Tuning a nanobody against a Comamonadaceae antitoxin protein

The target was an antitoxin Xre/MbcA/ParS toxin-binding domain-containing protein from Comamonadaceae, possibly a single domain of it: MGSLANGRNAPGSLKLRAPRKIKPAHQQVLAELVSVFDGWALAIWFVQPNPWLNDRSPVDLLGLNLSGVLEAARADRFVAAG

The starting binder was a 124-residue nanobody: QVQLQESGGGLVQAGGSLRLSCATSTHISSIYAFAWFRQAPGKEREFVAVLLSSSGSADYANSVKNRFTISRDNAKNTVYLQMNSLKPEDTAVYYCAALRGRFFSASSNYVANWGQGTQVTVSS

Backbone model:
């Protein structure tokens, strides 16, 4: 992991591994929500029951149904953007 | 609070179409957003479509995109789900929901109310 630059582009070594590297589940979900929620709202979003997820908490489903959690995040981004 | 009543479900052949209705007890403009969900037997309830009341903008689950359309008729206080090109996997009880606002809170009151559901059965 070394001292990577702070830019949006990772050095070539990290980019070359992208096809085989899957972002951690929570980072994928965060990417959907950072445009509409700040850090406190993001933390609450992960732990509170979510209507898109049958009132389950997103954090409990990250390992079980990541695609469903991502869809819920998109829906909440859409609703929050209003 | 707001009361929701779904109707329009039924039995339909694969490839067919149905339109669901969700009648509301209050003016649609007083509700921030409406959504359709569905639940098949033995499965978790899943998101289908959402409509923002003010703009009329809509978004959809990937599984129904380009086949289903959510819409509204403000004069009739009714939200619709037009379902085209139906598949057996669309078989479910469909629920309408009213959403309280654009910012969720720590409370579990995110959804203001749910309807009782209407059954859609798609035969092959």
């Amino acid at each position: 992991m070394g001292s990577l630059a702070n830019g949006r582009n990772a050095p070539g070594s990290l980019k070359l591994r992208a096809p085989r590297k899957i972002k951690p589940a929570h980072q994928q979900v965060l990417a959907e929500l950072v445009s509409v929620f700040d850090g406190w709202a993001l933390a609450i979003w992960f732990v509170q029951p979510n209507p898109w997820l049958n009132d389950r908490s997103p954090v409990d489903l990250l390992g079980l149904n990541l695609s469903g959690v991502l869809e819920a995040a998109r829906a909440d981004r859409f609703v929050a953007a209003g | 609070q707001v009361q929701l009543q779904e109707s329009g479900g039924g039995l339909v052949q694969a490839g067919g179409s149905l339109r669901l209705s969700c009648a509301t007890s209050t003016h649609i403009s007083s509700i921030y957003a409406f959504a359709w969900f569905r639940q098949a037997p033995g499965k978790e309830r899943e998101f289908v479509a959402v409509l923002l009341s003010s703009s009329g903008s809509a978004d959809y689950a990937n599984s129904v995109k380009n086949r289903f359309t959510i819409s509204r008729d403000n004069a009739k206080n009714t939200v619709y789900l037009q379902m085209n090109s139906l598949k057996p996997e669309d078989t479910a009880v469909y629920y309408c929901a009213a959403l309280r606002g654009r910012f969720f809170s720590a409370s579990s009151n995110y959804v203001a109310n749910w309807g009782q559901g209407t059954q859609v059965t798609v035969s092959s």

Numbering runs sequentially along each chain, without an antibody scheme. The target site combined helical residues, including Ile44, Trp45, Asp76, Phe78 and Val79, with a loop carrying Pro51 and Trp52. The nanobody met it with framework residues and all three binding loops, CDR1 to CDR3. Every structure and effect here came from comparing computed models, with nothing measured.

The first candidate put arginine in place of Ser54 in CDR2, and in silico, affinity was about unchanged. The serine had no steady contact and the arginine only grazed the target's Gly82, so its charge apparently found little to do. The starting design remained the current lead.

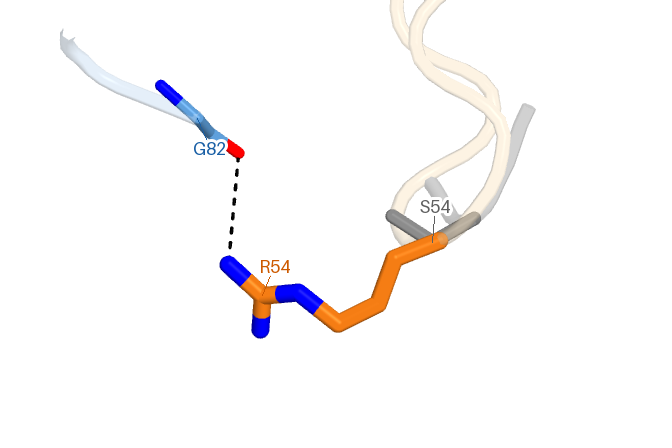
Arginine in place of Ser54 near target Gly82, with the old side chain gray, the new one orange and target residues blue. In every panel, a dashed line is a polar contact in that particular model; some don't hold up in repeat predictions, and the text doesn't count them.

Next came alanine in place of Arg102 in CDR3, and the predicted hold on the target was tighter. Arginine had rested against the target's Ala80, while alanine reached both Val79 and Ala80. A methyl group plausibly suited this nonpolar patch better than a long, charged chain. The binder's Phe103 also gained the target's Ile44, Trp45 and Gln48, as neighboring Phe104 gave up the latter two. This became the current lead.

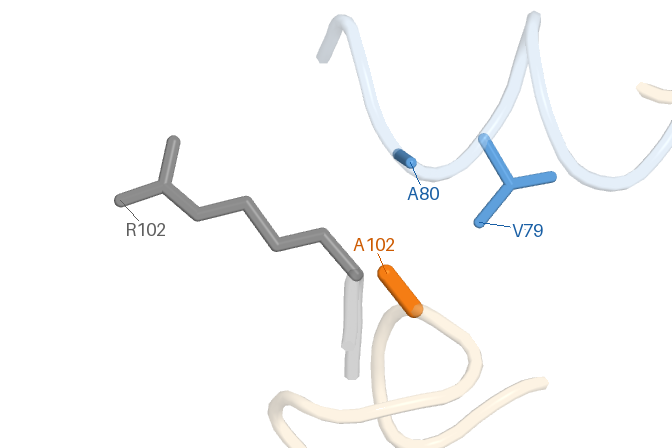
Alanine in place of Arg102, with target Val79 and Ala80.

With isoleucine in place of Ala58 in CDR2 and tyrosine in place of Phe103 in CDR3, the interface was predicted to bind far worse. Ala58 had brushed the target's Phe78, and Phe103 had lain against its Phe37, Ile44, Trp45 and Gln48. A hydroxyl might be awkward in that mostly oily pocket, but the model found no reliable arrangement, and either mutation could have been responsible.

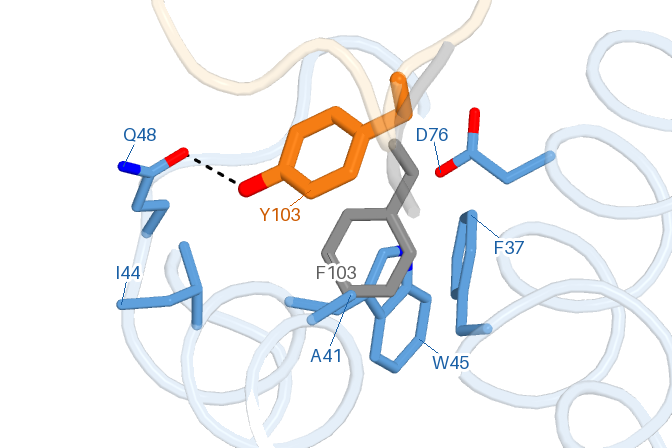
Tyrosine in place of Phe103, with target Phe37, Ile44 and Trp45 among the residues drawn.

As a result of histidine in place of Tyr110 in CDR3, predicted affinity decreased. Like tyrosine, histidine leaned on the target's Pro51 and hydrogen-bonded to Asp76, so those contacts did not explain the drop. Elsewhere, the binder's Ala102 lost the target's Val79, and its Glu44 lost Asn54.

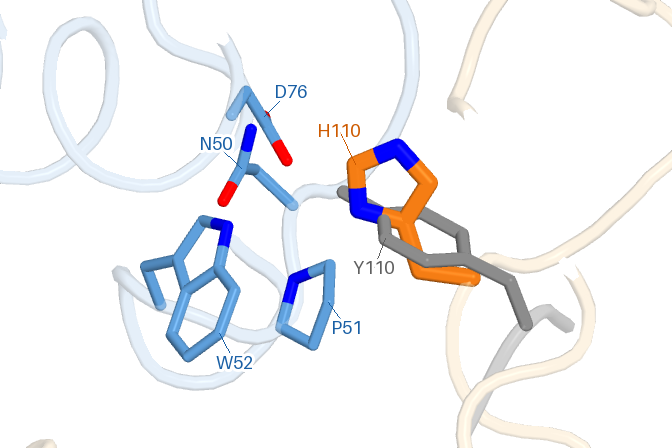
Histidine in place of Tyr110, with target Asn50, Pro51, Trp52 and Asp76.

In silico, tyrosine in place of Ser57 in CDR2, together with aspartate in place of Val111 in CDR3, lowered affinity. The nanobody docked differently: position 57 left the target's Phe78 for Leu30, Val34 and Leu42, and position 111 lost Pro51. Added bulk or added charge could each have upset the original fit.

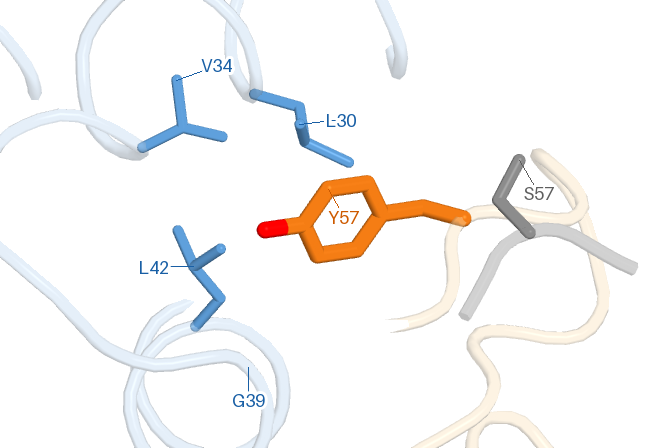
Tyrosine in place of Ser57, with target Leu30, Val34, Gly39 and Leu42, and the old binder laid onto the new pose.

Another candidate had valine in place of Leu99 and threonine in place of Gly101, both in CDR3. Its predicted hold was much looser, with no dependable docking. Leu99 had touched the target's Trp52, and Gly101 had skimmed Val79. Both replacements branch near the backbone and might have constrained the loop, while valine also has less reach than leucine.

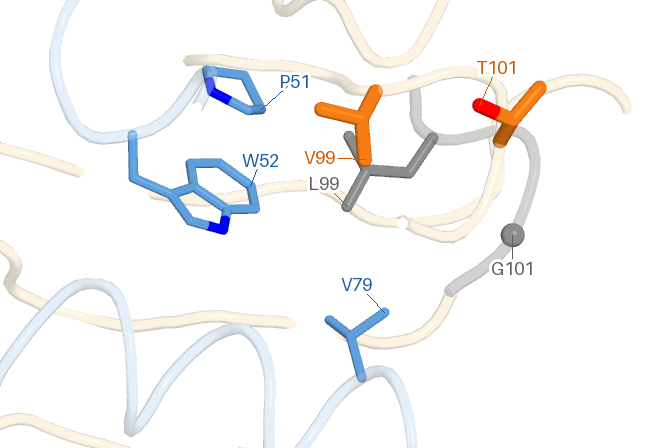
Valine in place of Leu99 and threonine in place of Gly101, with target Pro51, Trp52 and Val79.

The variant with methionine in place of Ala58 and phenylalanine in place of Tyr110 was predicted to bind worse. Phenylalanine lacks the hydroxyl that had bonded to the target's Asp76, and methionine added bulk beside its Phe78. The placement was uncertain, and the two effects could not be separated.

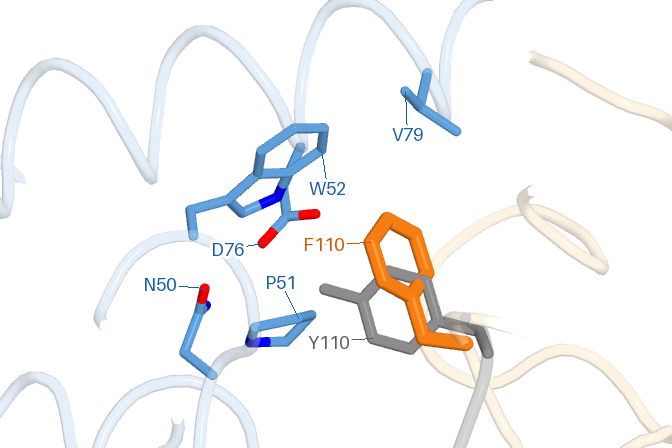
Phenylalanine in place of Tyr110, with target Pro51, Trp52 and Asp76 among the residues drawn.

With phenylalanine in place of Leu52 in CDR2, computed affinity fell sharply. Leucine had sat against the target's Phe78, whereas the variant had no trustworthy binding position. Both side chains are hydrophobic, so shape was the likelier problem: a rigid ring may not fit where a branched chain did.

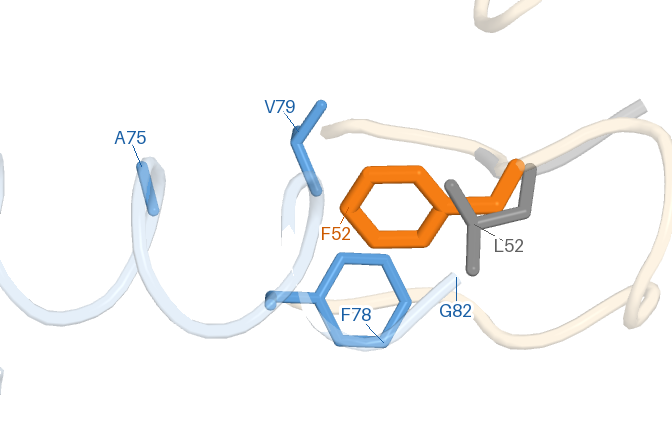
Phenylalanine in place of Leu52, laid onto the earlier pose, with target Ala75, Phe78, Val79 and Gly82.

In silico, threonine in place of Asp59 in CDR2, along with glycine in place of Phe104 in CDR3, greatly lowered affinity. Asp59 had lain against the target's Phe78, and Phe104 against Ala41 and Ile44. Glycine removed that packing surface and may have loosened the loop, but no convincing complex emerged, and the threonine could have mattered too.

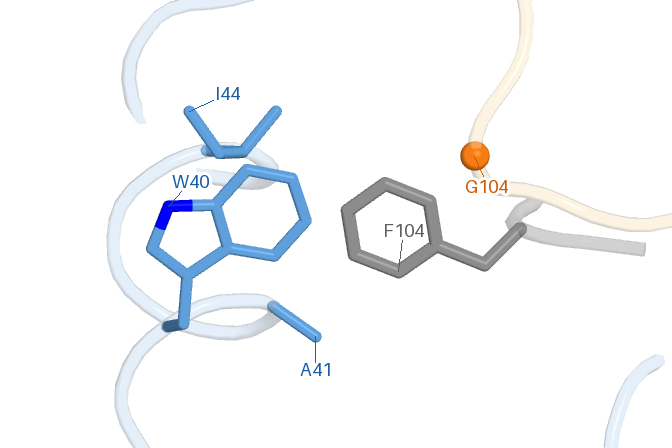
Glycine in place of Phe104, laid onto the earlier pose, with target Trp40, Ala41 and Ile44.

Tyrosine in place of Val111 in CDR3 made the predicted hold much looser. Valine had made a compact nonpolar contact with the target's Pro51. The variant could not be placed reliably, perhaps because there was too little room for a ring.

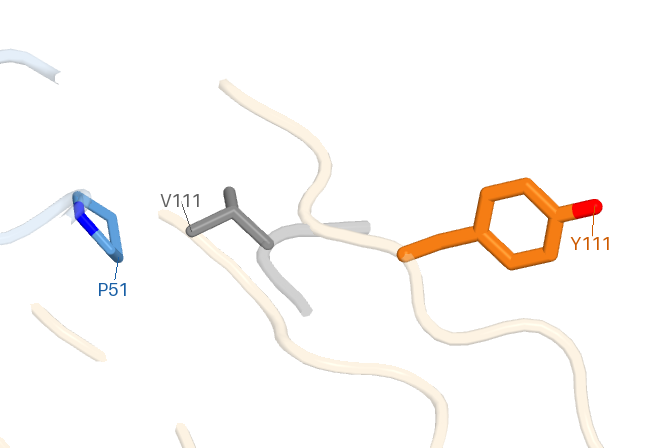
Tyrosine in place of Val111, laid onto the earlier pose, with target Pro51.

For the candidate with aspartate in place of Tyr110, the modelled interface bound worse. Its geometry was unresolved, but the chemistry suggested a reason: aspartate removed the ring that covered the target's Pro51 and offered a negative charge to the likewise negative Asp76.

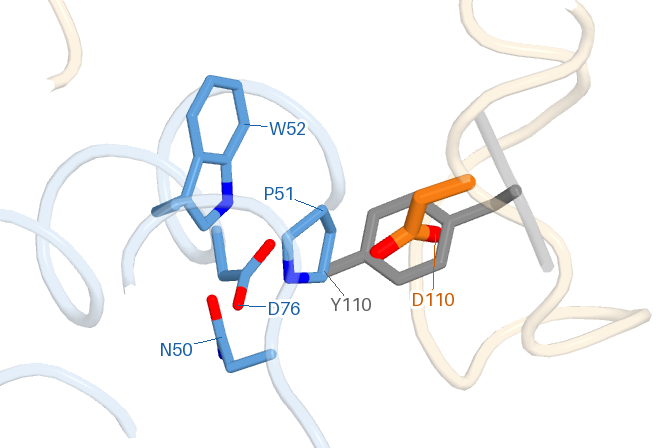
Aspartate in place of Tyr110, with target Asn50, Pro51, Trp52 and Asp76.

As a result of isoleucine in place of Val50 in CDR2 and leucine in place of Phe103, predicted affinity decreased. Val50 had touched the target's Trp52 and Phe78, and Phe103 had occupied the pocket by Trp45. Both mutations preserved hydrophobicity, yet the docking became uncertain, suggesting that shape mattered at one or both positions.

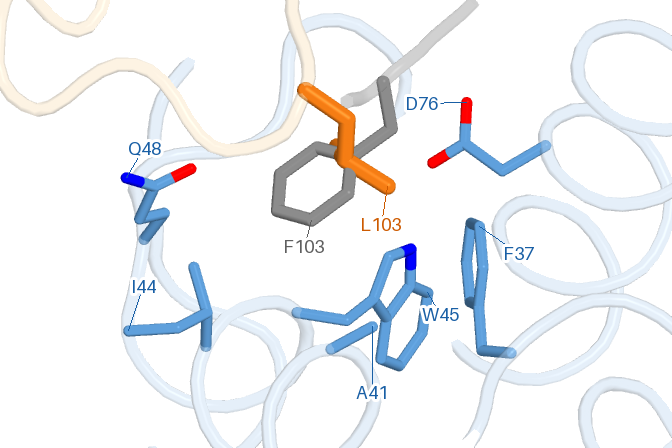
Leucine in place of Phe103, with target Phe37, Ile44 and Trp45 among the residues drawn.

In silico, arginine in place of Ser54, this time with serine in place of Gly101, raised affinity. Arg54 had no steady contact, and Ser101 only skimmed the target's Val79, as glycine had. The binder's Leu99 gained Val79, although its Phe103 lost Gln48 and its Glu44 lost Asn54. Serine may have steadied CDR3, since the arginine alone had been neutral, but that comparison predated Ala102 and left the credit uncertain. Both mutations joined the current lead.

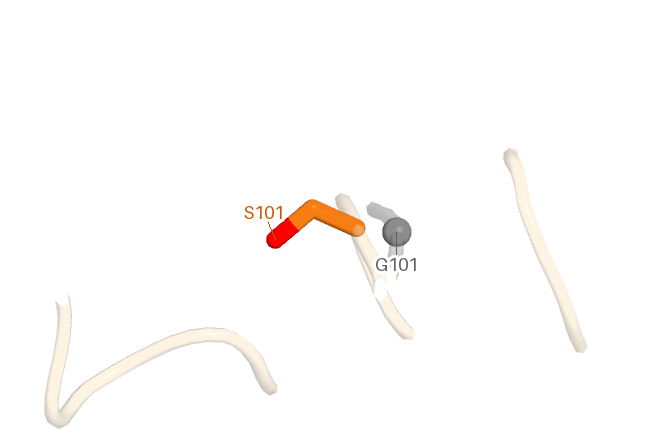
Serine in place of Gly101, with no target residue close enough to draw.

The next candidate carried arginine in place of Ala102 and serine in place of Asn109, both in CDR3, and its predicted hold was far looser. Position 102 left the target's Val79 and Ala80 and merely grazed its Phe37, while the binder's Phe103 lost Ile44 and Trp45. A new salt bridge from the binder's Arg45 to the target's Asp55 did not compensate. Position 109 had no steady contact either way. The arginine was the likelier cause, given the earlier gain from removing it.

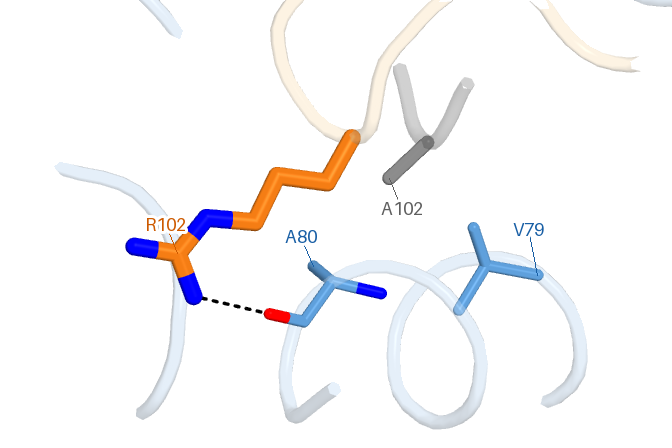
Arginine in place of Ala102, with target Val79 and Ala80.

With phenylalanine in place of Leu52 and aspartate in place of Ser55, both in CDR2, the interface was predicted to bind far worse, and no reliable pose emerged. Leu52 had met the target's Phe78 and Gly82, while Ser55 had no steady partner. Phenylalanine alone had already caused a similar drop, so the aspartate's part remained unknown.

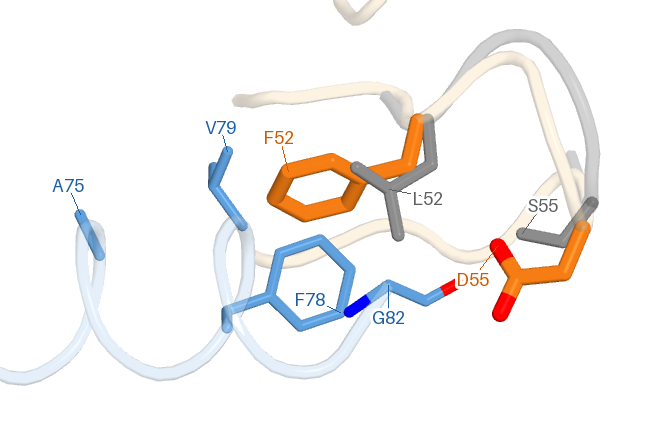
Phenylalanine in place of Leu52 and aspartate in place of Ser55, laid onto the earlier pose, with target Ala75, Phe78, Val79 and Gly82.

With lysine in place of Tyr32 in CDR1, computed affinity decreased. Lysine still touched the target's Val79 but lost tyrosine's hydrogen bond to its backbone, and the binder's Leu99 lost Val79 too. A rigid ring probably positioned a hydrogen-bond donor better than a flexible chain could.

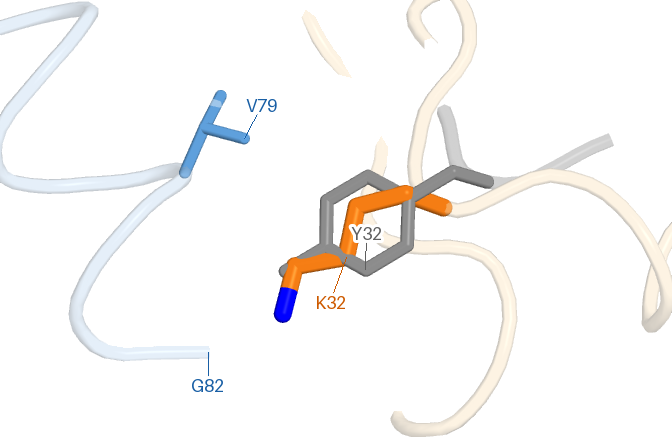
Lysine in place of Tyr32, with target Val79 and Gly82.

In silico, histidine in place of Tyr110, now made on the newer lead, greatly lowered affinity. This time histidine kept neither the target's Pro51 nor Asp76, and the binder's Phe103 lost the target's Phe37, Ile44 and Trp45. Tyrosine may have helped brace CDR3 in a way the shorter ring could not.

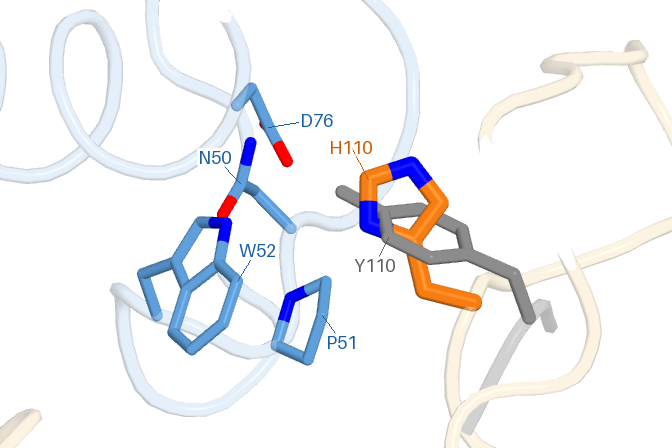
Histidine in place of Tyr110, with target Asn50, Pro51, Trp52 and Asp76.

Alanine in place of Phe104 made the predicted hold tighter. In the current lead, that phenylalanine no longer had a steady target contact, and alanine had none either. The binder's Phe103, however, gained the target's Ala41, so trimming an idle ring may have let its neighbor settle. This became the current lead.

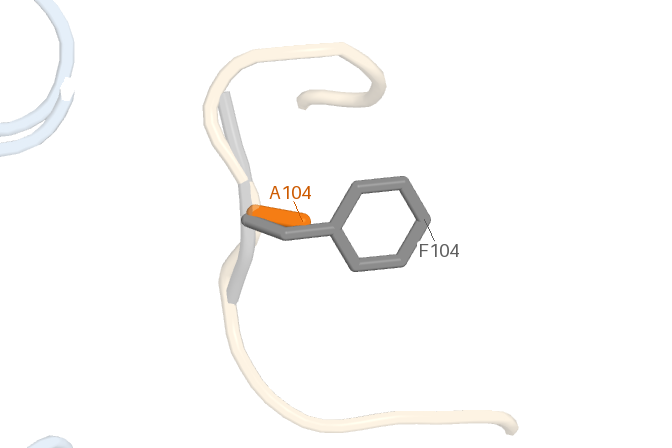
Alanine in place of Phe104, with no target residue close enough to draw.

For the variant with leucine in place of Ser108 in CDR3, the modelled interface bound far worse. Serine had nestled against the target's Gln48 and hydrogen-bonded to it, whereas leucine, lacking a hydroxyl, made no steady contact. The binder's Ala102 also lost Ala80, and its Asn62 lost a backbone hydrogen bond to the target's Glu71.

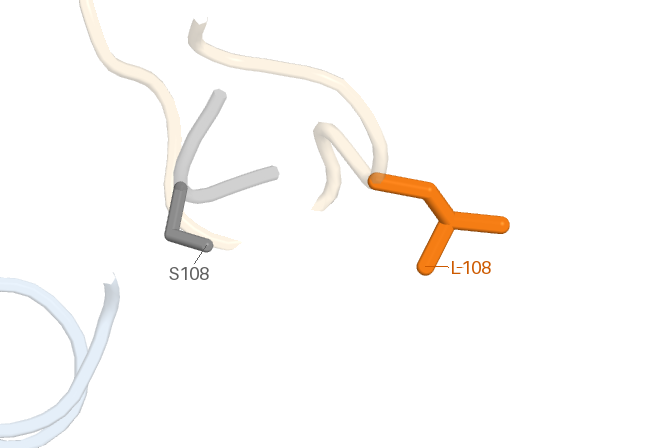
Leucine in place of Ser108, with the old binder laid onto the new pose and no target residue close enough to draw.

The best design overall carried Arg54, Ser101, Ala102 and Ala104. It was predicted to bind far better than the start, with moderate confidence in its interface.

Its sequence was: QVQLQESGGGLVQAGGSLRLSCATSTHISSIYAFAWFRQAPGKEREFVAVLLSRSGSADYANSVKNRFTISRDNAKNTVYLQMNSLKPEDTAVYYCAALRSAFASASSNYVANWGQGTQVTVSS

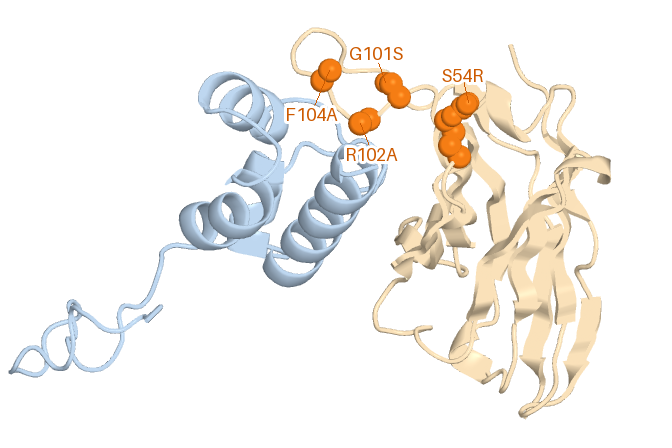
The final complex, with the target pale blue, the binder pale orange and the mutated side chains as orange spheres.

For this target, the predictions favored closely fitted nonpolar side chains: the binder's Phe103 against the target's Phe37, Ala41, Ile44 and Trp45, a small Ala102 against Val79 and Ala80, a branched Leu52 against Phe78, and a compact Val111 against Pro51. The binder's Phe37, Phe47, Val50 and Leu99 covered the target's Trp52, although none was tested alone.

They also favored hydroxyl groups where the target offered partners: the binder's Tyr32 at the Val79 backbone, Tyr110 at Asp76 and Ser108 at Gln48. The nanobody's Glu44 and Arg45 added salt bridges to the target's Arg56 and Asp55. Alanine suited binder position 104 once its ring was idle, while Arg54 and Ser101 helped as a pair. In these models, the things to avoid were rings at binder positions 52 and 111, arginine at 102, and giving up those hydroxyl-bearing side chains.